An arginine set in a loop between helices was the most distinctive residue of this otherwise largely nonpolar site. The target was a vitamin K epoxide reductase family protein from Actinomycetes, possibly a single domain of it, and the binder was a 73-residue minibinder that presented two helices to it.

Target sequence: MRIGRRSTPEAARLSMRFRAGGGPALARQRATVVSALVASAALSTVGCYQLGLIRHLPDPPLPMFDSDTVDASGEAYVVGRTPDGIAAAASAMATAALAVWGGPGVRRPKLLRVLTAIKATGDATGAVLLFVEQLQTHRKLCSWCTLASLAHLVTVPLTLPEALRD

Starting binder: SELNRVAAASLTTIFNLFIKMIELGDEIYEVEKRGDGSEEEIERLEREAHEVQVEHLIKIMELQIFLVEYLQQ

A model of the two together, with the target as the first chain:
């Protein structure tokens, strides 16, 4: 029986899974979702502090970080008295959901890939603007917001190749 | 698919809670502008807004957990 020696059903199924969704496109898509989740989780932690659910935001032992000061300020609240951490966490979840919509990797429609890149670029732009504002207004950084900003910055090079692929 | 349906439903809920926060904020502003013996009304509205904000955050975290579980498949 020569067929079974080279193409067991289990090996064939594994090979088809690798061929059907693998490669750089799937890796970039999954990395985009992970990055957006990291940003959302960090911003949710800030939101917990802003709602009074926790009394202190821990920071790394570096003098530039003072998350409590930055996130307790009046600038940290947006329209409708919503803490900006909550609004930003929701926006990051929209990015994560957009990044998973339409199926794995190369099968995602171009419209969704372009929309994901546009959203990711907006996220990164907003993150840079808020980072600059923290330094200008408080001379301190929120370590959790910084983590979220880095995660948003990472999503741009992950989403642009897919948006430009025909 | 199940992923798309759950994500869409969760994002819809999150968006509706954000809209409710905007509506409550507008209501608080209007009551403050009237200035007619409304301190108790403002405090009630602020408590309601805080409860909506907490629910908003809970729904965001629920979607985070759902997507983490999806990625582990």
């Amino acid at each position: 029986m020569r067929i079974g020696r080279r193409s067991t059903p289990e090996a064939a199924r594994l090979s088809m899974r690798f061929r059907a969704g693998g490669g750089p496109a799937l890796a970039r898509q999954r990395a985009t979702v992970v990055s957006a989740l990291v940003a959302s989780a960090a911003l949710s932690t800030v939101g917990c502090y802003q709602l009074g659910l926790i009394r202190h935001l821990p920071d790394p032992p570096l003098p530039m970080f003072d998350s409590d000061t930055v996130d307790a300020s009046g600038e940290a609240y947006v329209v409708g008295r919503t803490p900006d951490g909550i609004a930003a966490a929701a926006s990051a979840m929209a990015t994560a959901a957009l990044a998973v919509w339409g199926g794995p990797g190369v099968r995602r429609p171009k419209l969704l890939r372009v929309l994901t890149a546009i959203k990711a670029t907006g996220d990164a732009t907003g993150a840079v603007l808020l980072f600059v504002e923290q330094l200008q207004t408080h001379r301190k950084l929120c370590s959790w917001c910084t983590l979220a900003s880095l995660a948003h910055l990472v999503t741009v090079p992950l989403t642009l190749p897919e948006a430009l692929r025909d | 698919s199940e992923l798309n349906r759950v994500a869409a439903a969760s994002l819809t809920t999150i968006f509706n809670l954000f809209i409710k926060m905007i509506e409550l904020g507008d209501e608080i502003y209007e009551v403050e502008k009237r200035g007619d013996g409304s301190e108790e009304e403002i405090e009630r509205l602020e408590r309601e807004a805080h409860e909506v904000q907490v629910e908003h955050l809970i729904k965001i975290m629920e979607l985070q957990i759902f997507l983490v579980e999806y990625l582990q498949q």

All structures and outcomes described here were computed, and none was measured. Each mutant was made from the best design so far, called the parent, and compared with it.

The first mutant carried L57N, in the binder's second helix, where the leucine had rested against the target's S44 and C48. Following this replacement, the target was predicted to be bound far more weakly, and no reliable pose emerged. A small polar amide probably could not supply the nonpolar surface that leucine had offered. The parent was retained.

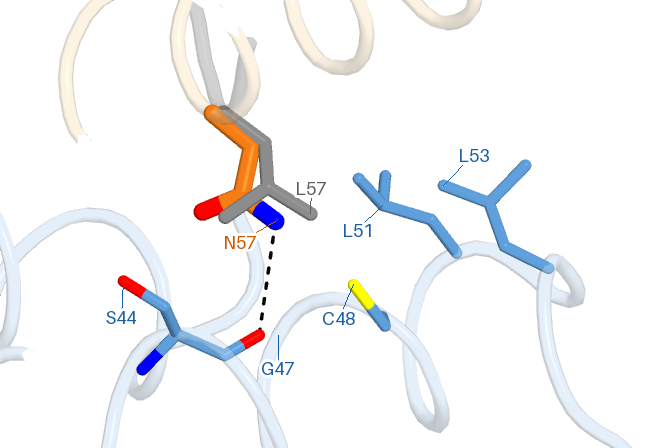
The binder's L57N beside target S44, C48 and L51, with the old side chain gray, the new one orange and target residues blue. These views use one predicted model apiece and draw its polar contacts as dashes; the description keeps to bonds found in a majority of the models.

N4I, A8V and M21Y came together in the first helix. N4 and A8 had lain against the target's W101, while M21 had only grazed the target loop from G80 to T82. The modelled grip was greatly loosened, leaving no credible placement, and the set was dropped. Crowding was possible at either site, but no single replacement could be blamed.

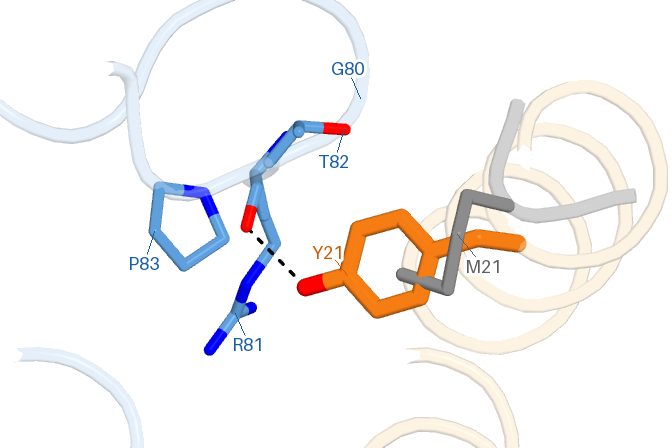
M21Y near the target's G80, R81 and T82.

Another mutant combined A7F, F18T, Q53L and V68Y. The binder's Q53 had contacted target L51 and P83 and hydrogen-bonded to the backbone of R81, the loop arginine. A7, F18 and V68 had brushed target A97, T82 and L37, respectively. This variant appeared in the model to bind far less strongly, with no dependable pose, and was discarded. Leucine could not make glutamine's hydrogen bond, one possible cause among several.

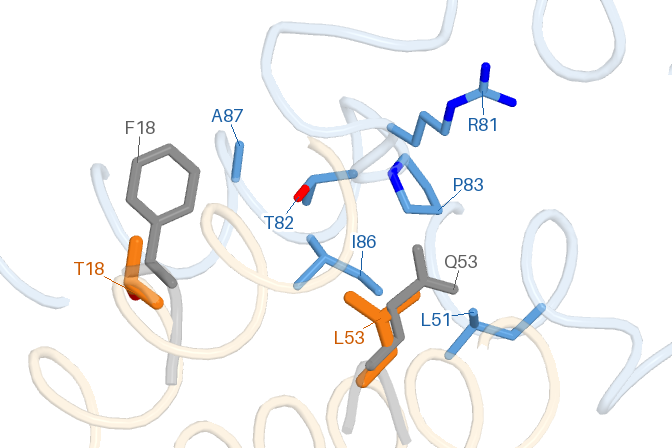
Q53L and F18T near the target's L51, R81, T82 and P83.

Q53V was then joined with L3W and L71Y. Besides Q53, these affected the binder's two ends, where L3 had touched target V100, and L71 had met target V33 and made a backbone hydrogen bond to R30. The predicted complex was much less stable, its geometry unresolved, and the parent stayed. The missing amide or either bulky ring might have been responsible.

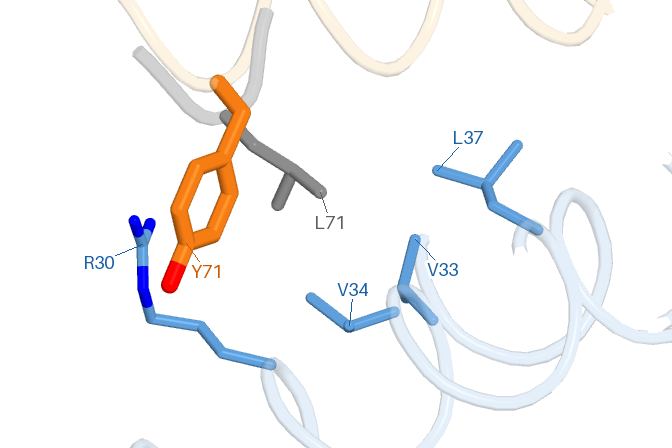
L71Y, laid onto the parent's pose, by the target's R30, V33 and L37.

L3M altered only the leucine lying against the target's V100. The target was expected to be bound about as well as before. Methionine kept the contact, suggesting that either flexible, nonpolar side chain sufficed, and the replacement was not adopted.

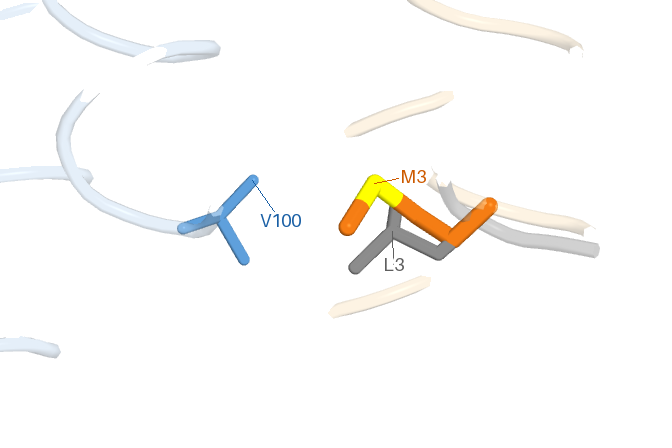
L3M next to the target's V100.

I60T changed a second-helix isoleucine that had sat against the target's A89 and A90. The computed grip was greatly tightened, and this mutant became the parent. Threonine retained only the contact with A89. Elsewhere, the binder's A7 and L11 reached target W101 and its M21 reached T82, although L11 left A97. The hydroxyl showed no hydrogen bond to the target, so perhaps the smaller side chain simply let the helices settle better.

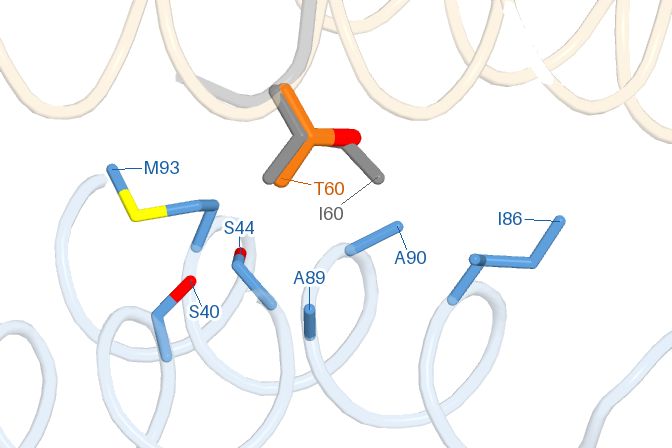
I60T among the target's I86, A89, A90 and M93.

N4M, E32F, H56W and Q64F were introduced together. N4 had touched target W101, E32 had formed a salt bridge with R81, and H56 had leaned on I86. Q64 had nestled against target L37, S40 and M93 while hydrogen-bonding to S40 and S44. Predicted binding was far weaker, no trustworthy pose was found, and the mutant was set aside. Exchanging several polar partners for nonpolar bulk was a plausible cause.

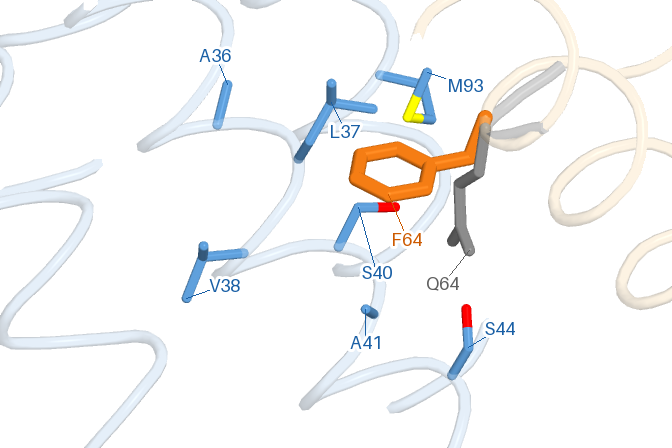
Q64F, laid onto the parent's pose, near the target's L37, S40, S44 and M93.

The next mutant bore N4D, I22M, A49L and Y70V. N4 had contacted target W101 and I22 target V79, whereas A49 and Y70 had no lasting partner. The modelled complex was more stable, and all four replacements were carried forward. D4 stayed against W101 and added a hydrogen bond to the backbone of target G102. M22 extended to target G80, L49 lay against R81, and V70 remained out of contact, while the binder's M21 left T82. Firmer attachment to the loops may have helped, though the credit could not be divided.

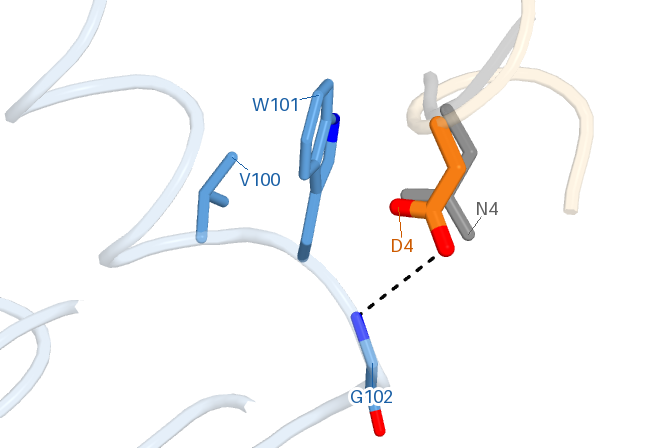
N4D beside the target's V100, W101 and G102.

L57W enlarged a leucine that by now touched target S44, C48, L51 and I86. The target was predicted to be held about as well as by the parent, which was kept. Tryptophan preserved those contacts, reached target L53 and hydrogen-bonded to the backbone of S44. The binder's M21 regained T82, but its M61 lost S44. Considered alongside L57N, this suggested that the position needed nonpolar bulk, but that leucine supplied enough.

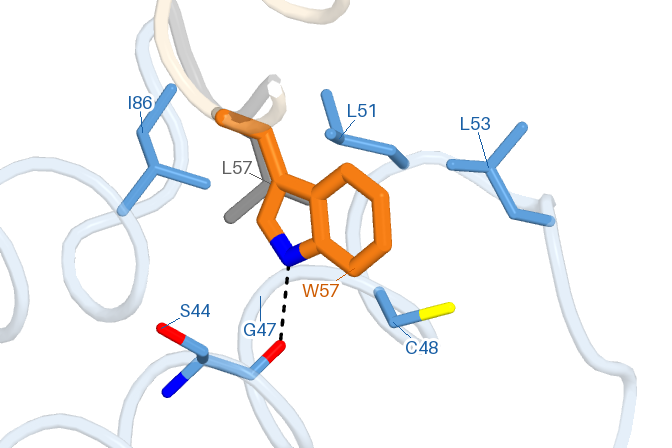
L57W against the target's S44, C48, L51, L53 and I86.

E69A removed a second-helix glutamate that had no steady partner on the target. The computed grip was essentially unchanged. Alanine made no lasting contact either, as befitted a position outside the interface, and the glutamate was retained.

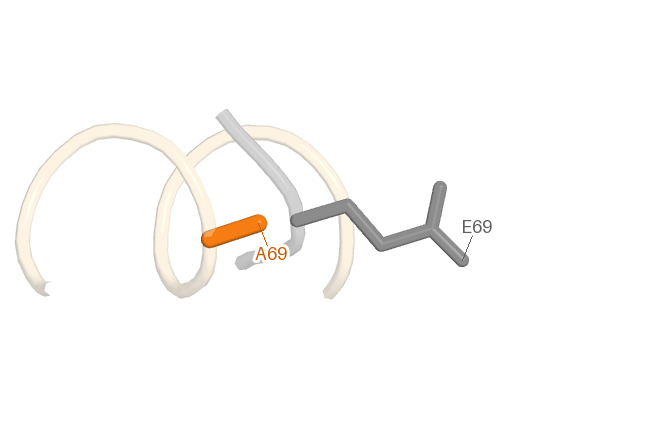
E69A, with no target residue close enough to be drawn.

L3F, I28N, E46Q and Q53V followed as a group. L3 had touched target V100, and the rest had converged on target R81: I28 by packing, E46 by a salt bridge, and Q53 by a hydrogen bond to its backbone, while also contacting L51 and I86. The variant seemed by prediction to bind far less strongly, lacked a convincing pose and was rejected. Disturbing the arginine's partners all at once was a likely, though unisolated, cause.

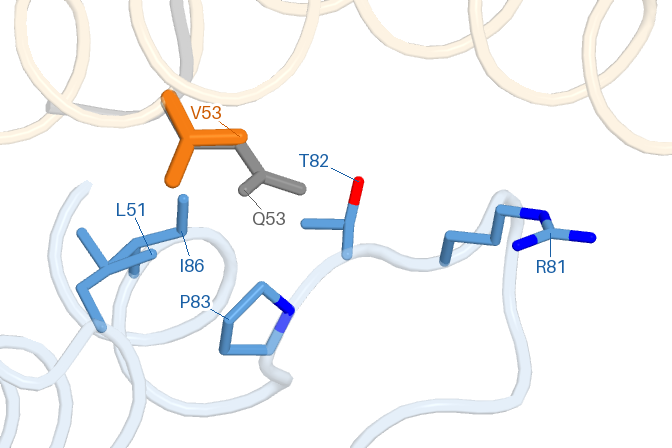
Q53V, laid onto the parent's pose, near the target's L51, R81 and I86.

A7T, G25S and Y29D all lay in the first helix. A7 had rested on target W101, G25 had scarcely reached target G80, and Y29 had made no consistent contact. The predicted complex was more stable, and this mutant became the parent. T7 hydrogen-bonded to W101. S25 lay against G80 and hydrogen-bonded to its backbone and to R81, while D29 formed a salt bridge with R81. The binder's E46 gave up its own bridge, and L11 gained target M93. Short polar side chains apparently suited these exposed loop residues, although none was tested alone.

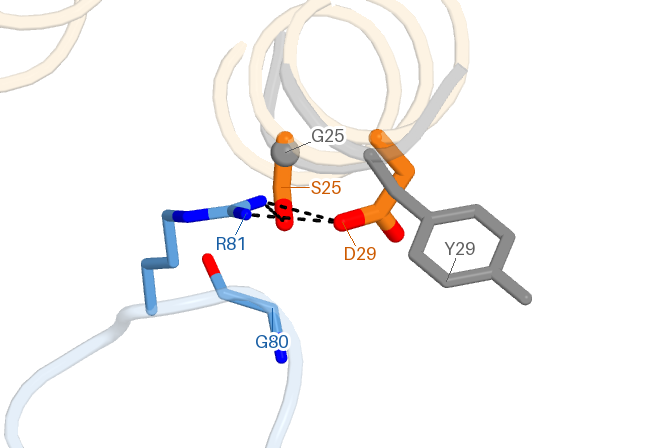
G25S and Y29D beside the target's G80 and R81.

L11M replaced the leucine that contacted target M93, A94 and W101. The target was expected to be bound about equally well. Methionine kept M93 and A94 but lost W101, so the precise shape of this nonpolar side chain seemed to matter little. The parent stood.

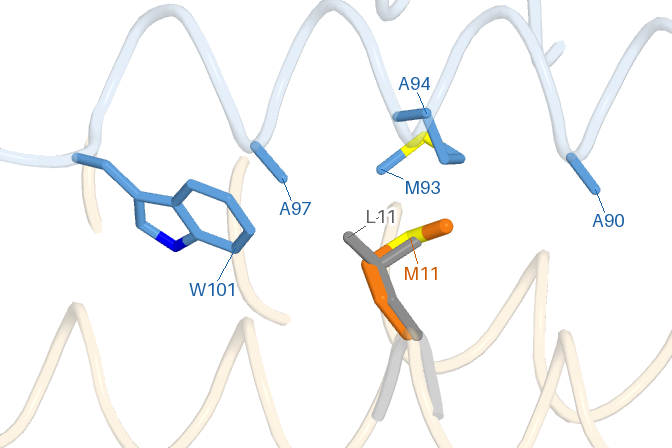
L11M among the target's M93, A94 and W101.

M22S shortened the methionine lying against target V79 and G80. The modelled grip stayed much as it was, and the replacement was not taken up. Serine had no persistent contact, which implied that packing here contributed little, at least in this parent.

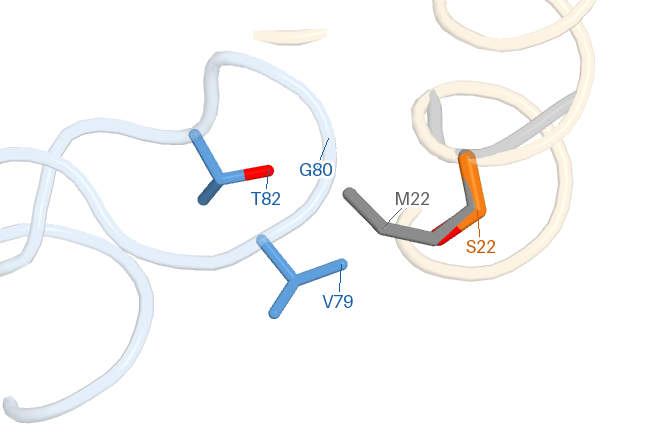
M22S near the target's V79 and G80.

L63F, L67H and L71Y put rings along the end of the second helix. L63 had touched target M93, L67 had met L37, M93 and A96, and L71 had engaged R30 and V33. The variant was predicted to bind far less strongly and was abandoned. F63 additionally reached target A97 and Y71 reached V100, but H67 lost A96, and the backbone hydrogen bond to R30 disappeared. The binder's T7 traded its hydrogen bond to W101 for packing, L11 left M93, and H56 left I86. The rings may have displaced the binder, and histidine may have been too polar for its surroundings.

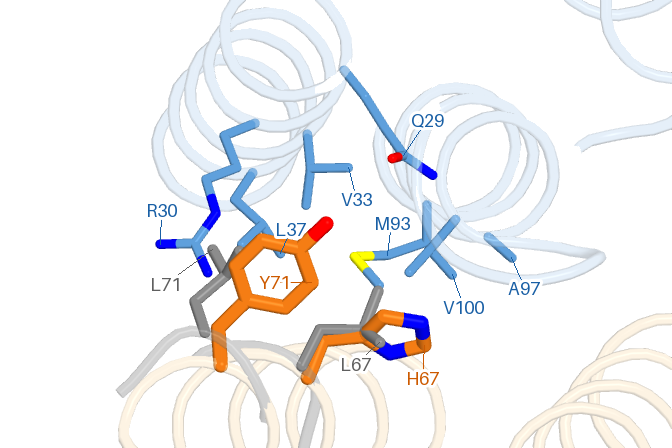
L71Y and L67H near the target's R30, V33, L37, M93 and V100.

D4A, D29M and Q64Y replaced polar residues: D4 had engaged target W101 and G102, D29 had paired with R81, and Q64 had hydrogen-bonded to S40 and S44. The computed complex was less stable, and the parent was kept. A4 only skimmed W101, M29 had no steady partner, and Y64 packed against target L37, A41 and M93 without the serine bonds. The binder's S25 also lost its bonds to R81. Although E46 regained its salt bridge and Q53 bonded to target T82, these gains apparently fell short of the losses.

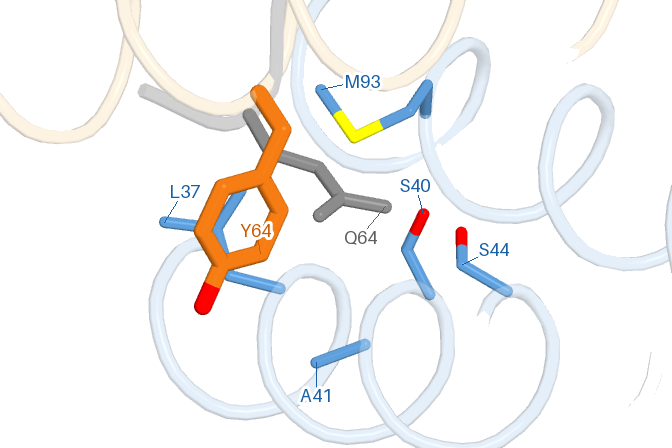
Q64Y among the target's L37, S40, A41, S44 and M93.

The best design overall carried N4D, A7T, I22M, G25S, Y29D, A49L, I60T and Y70V. It had a confidently modelled interface and was predicted to bind far better than the starting binder.

Final binder: SELDRVTAASLTTIFNLFIKMMELSDEIDEVEKRGDGSEEEIERLERELHEVQVEHLIKTMELQIFLVEVLQQ

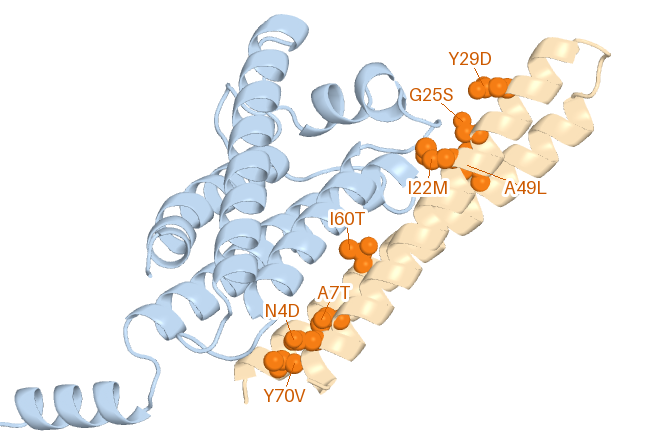
The final complex, with the target pale blue, the binder pale orange and side chains differing from the start as orange spheres.

The predictions favored a binder with nonpolar side chains along the target's helices and well-placed polar groups at its loops and serines. Leucine served at binder positions 3, 11, 57, 63, 67 and 71, with methionine tolerated at 3 and 11 and tryptophan at 57. Threonine in place of isoleucine at 60, facing target A89, gave the only gain traceable to one replacement. The target's R81 was best met by the binder's S25, D29, E32 and Q53, flanked by I28 and L49. The target's W101 and G102 suited short hydrogen-bonding residues at binder positions 4 and 7, and its S40 and S44 suited glutamine at 64. Positions 22 and 69 mattered little.

The predictions disfavored asparagine at 57. On evidence from combined replacements only, they also argued against nonpolar residues at 53, aromatic rings at 64 or toward the end of the second helix, and stripping R81 of its partners.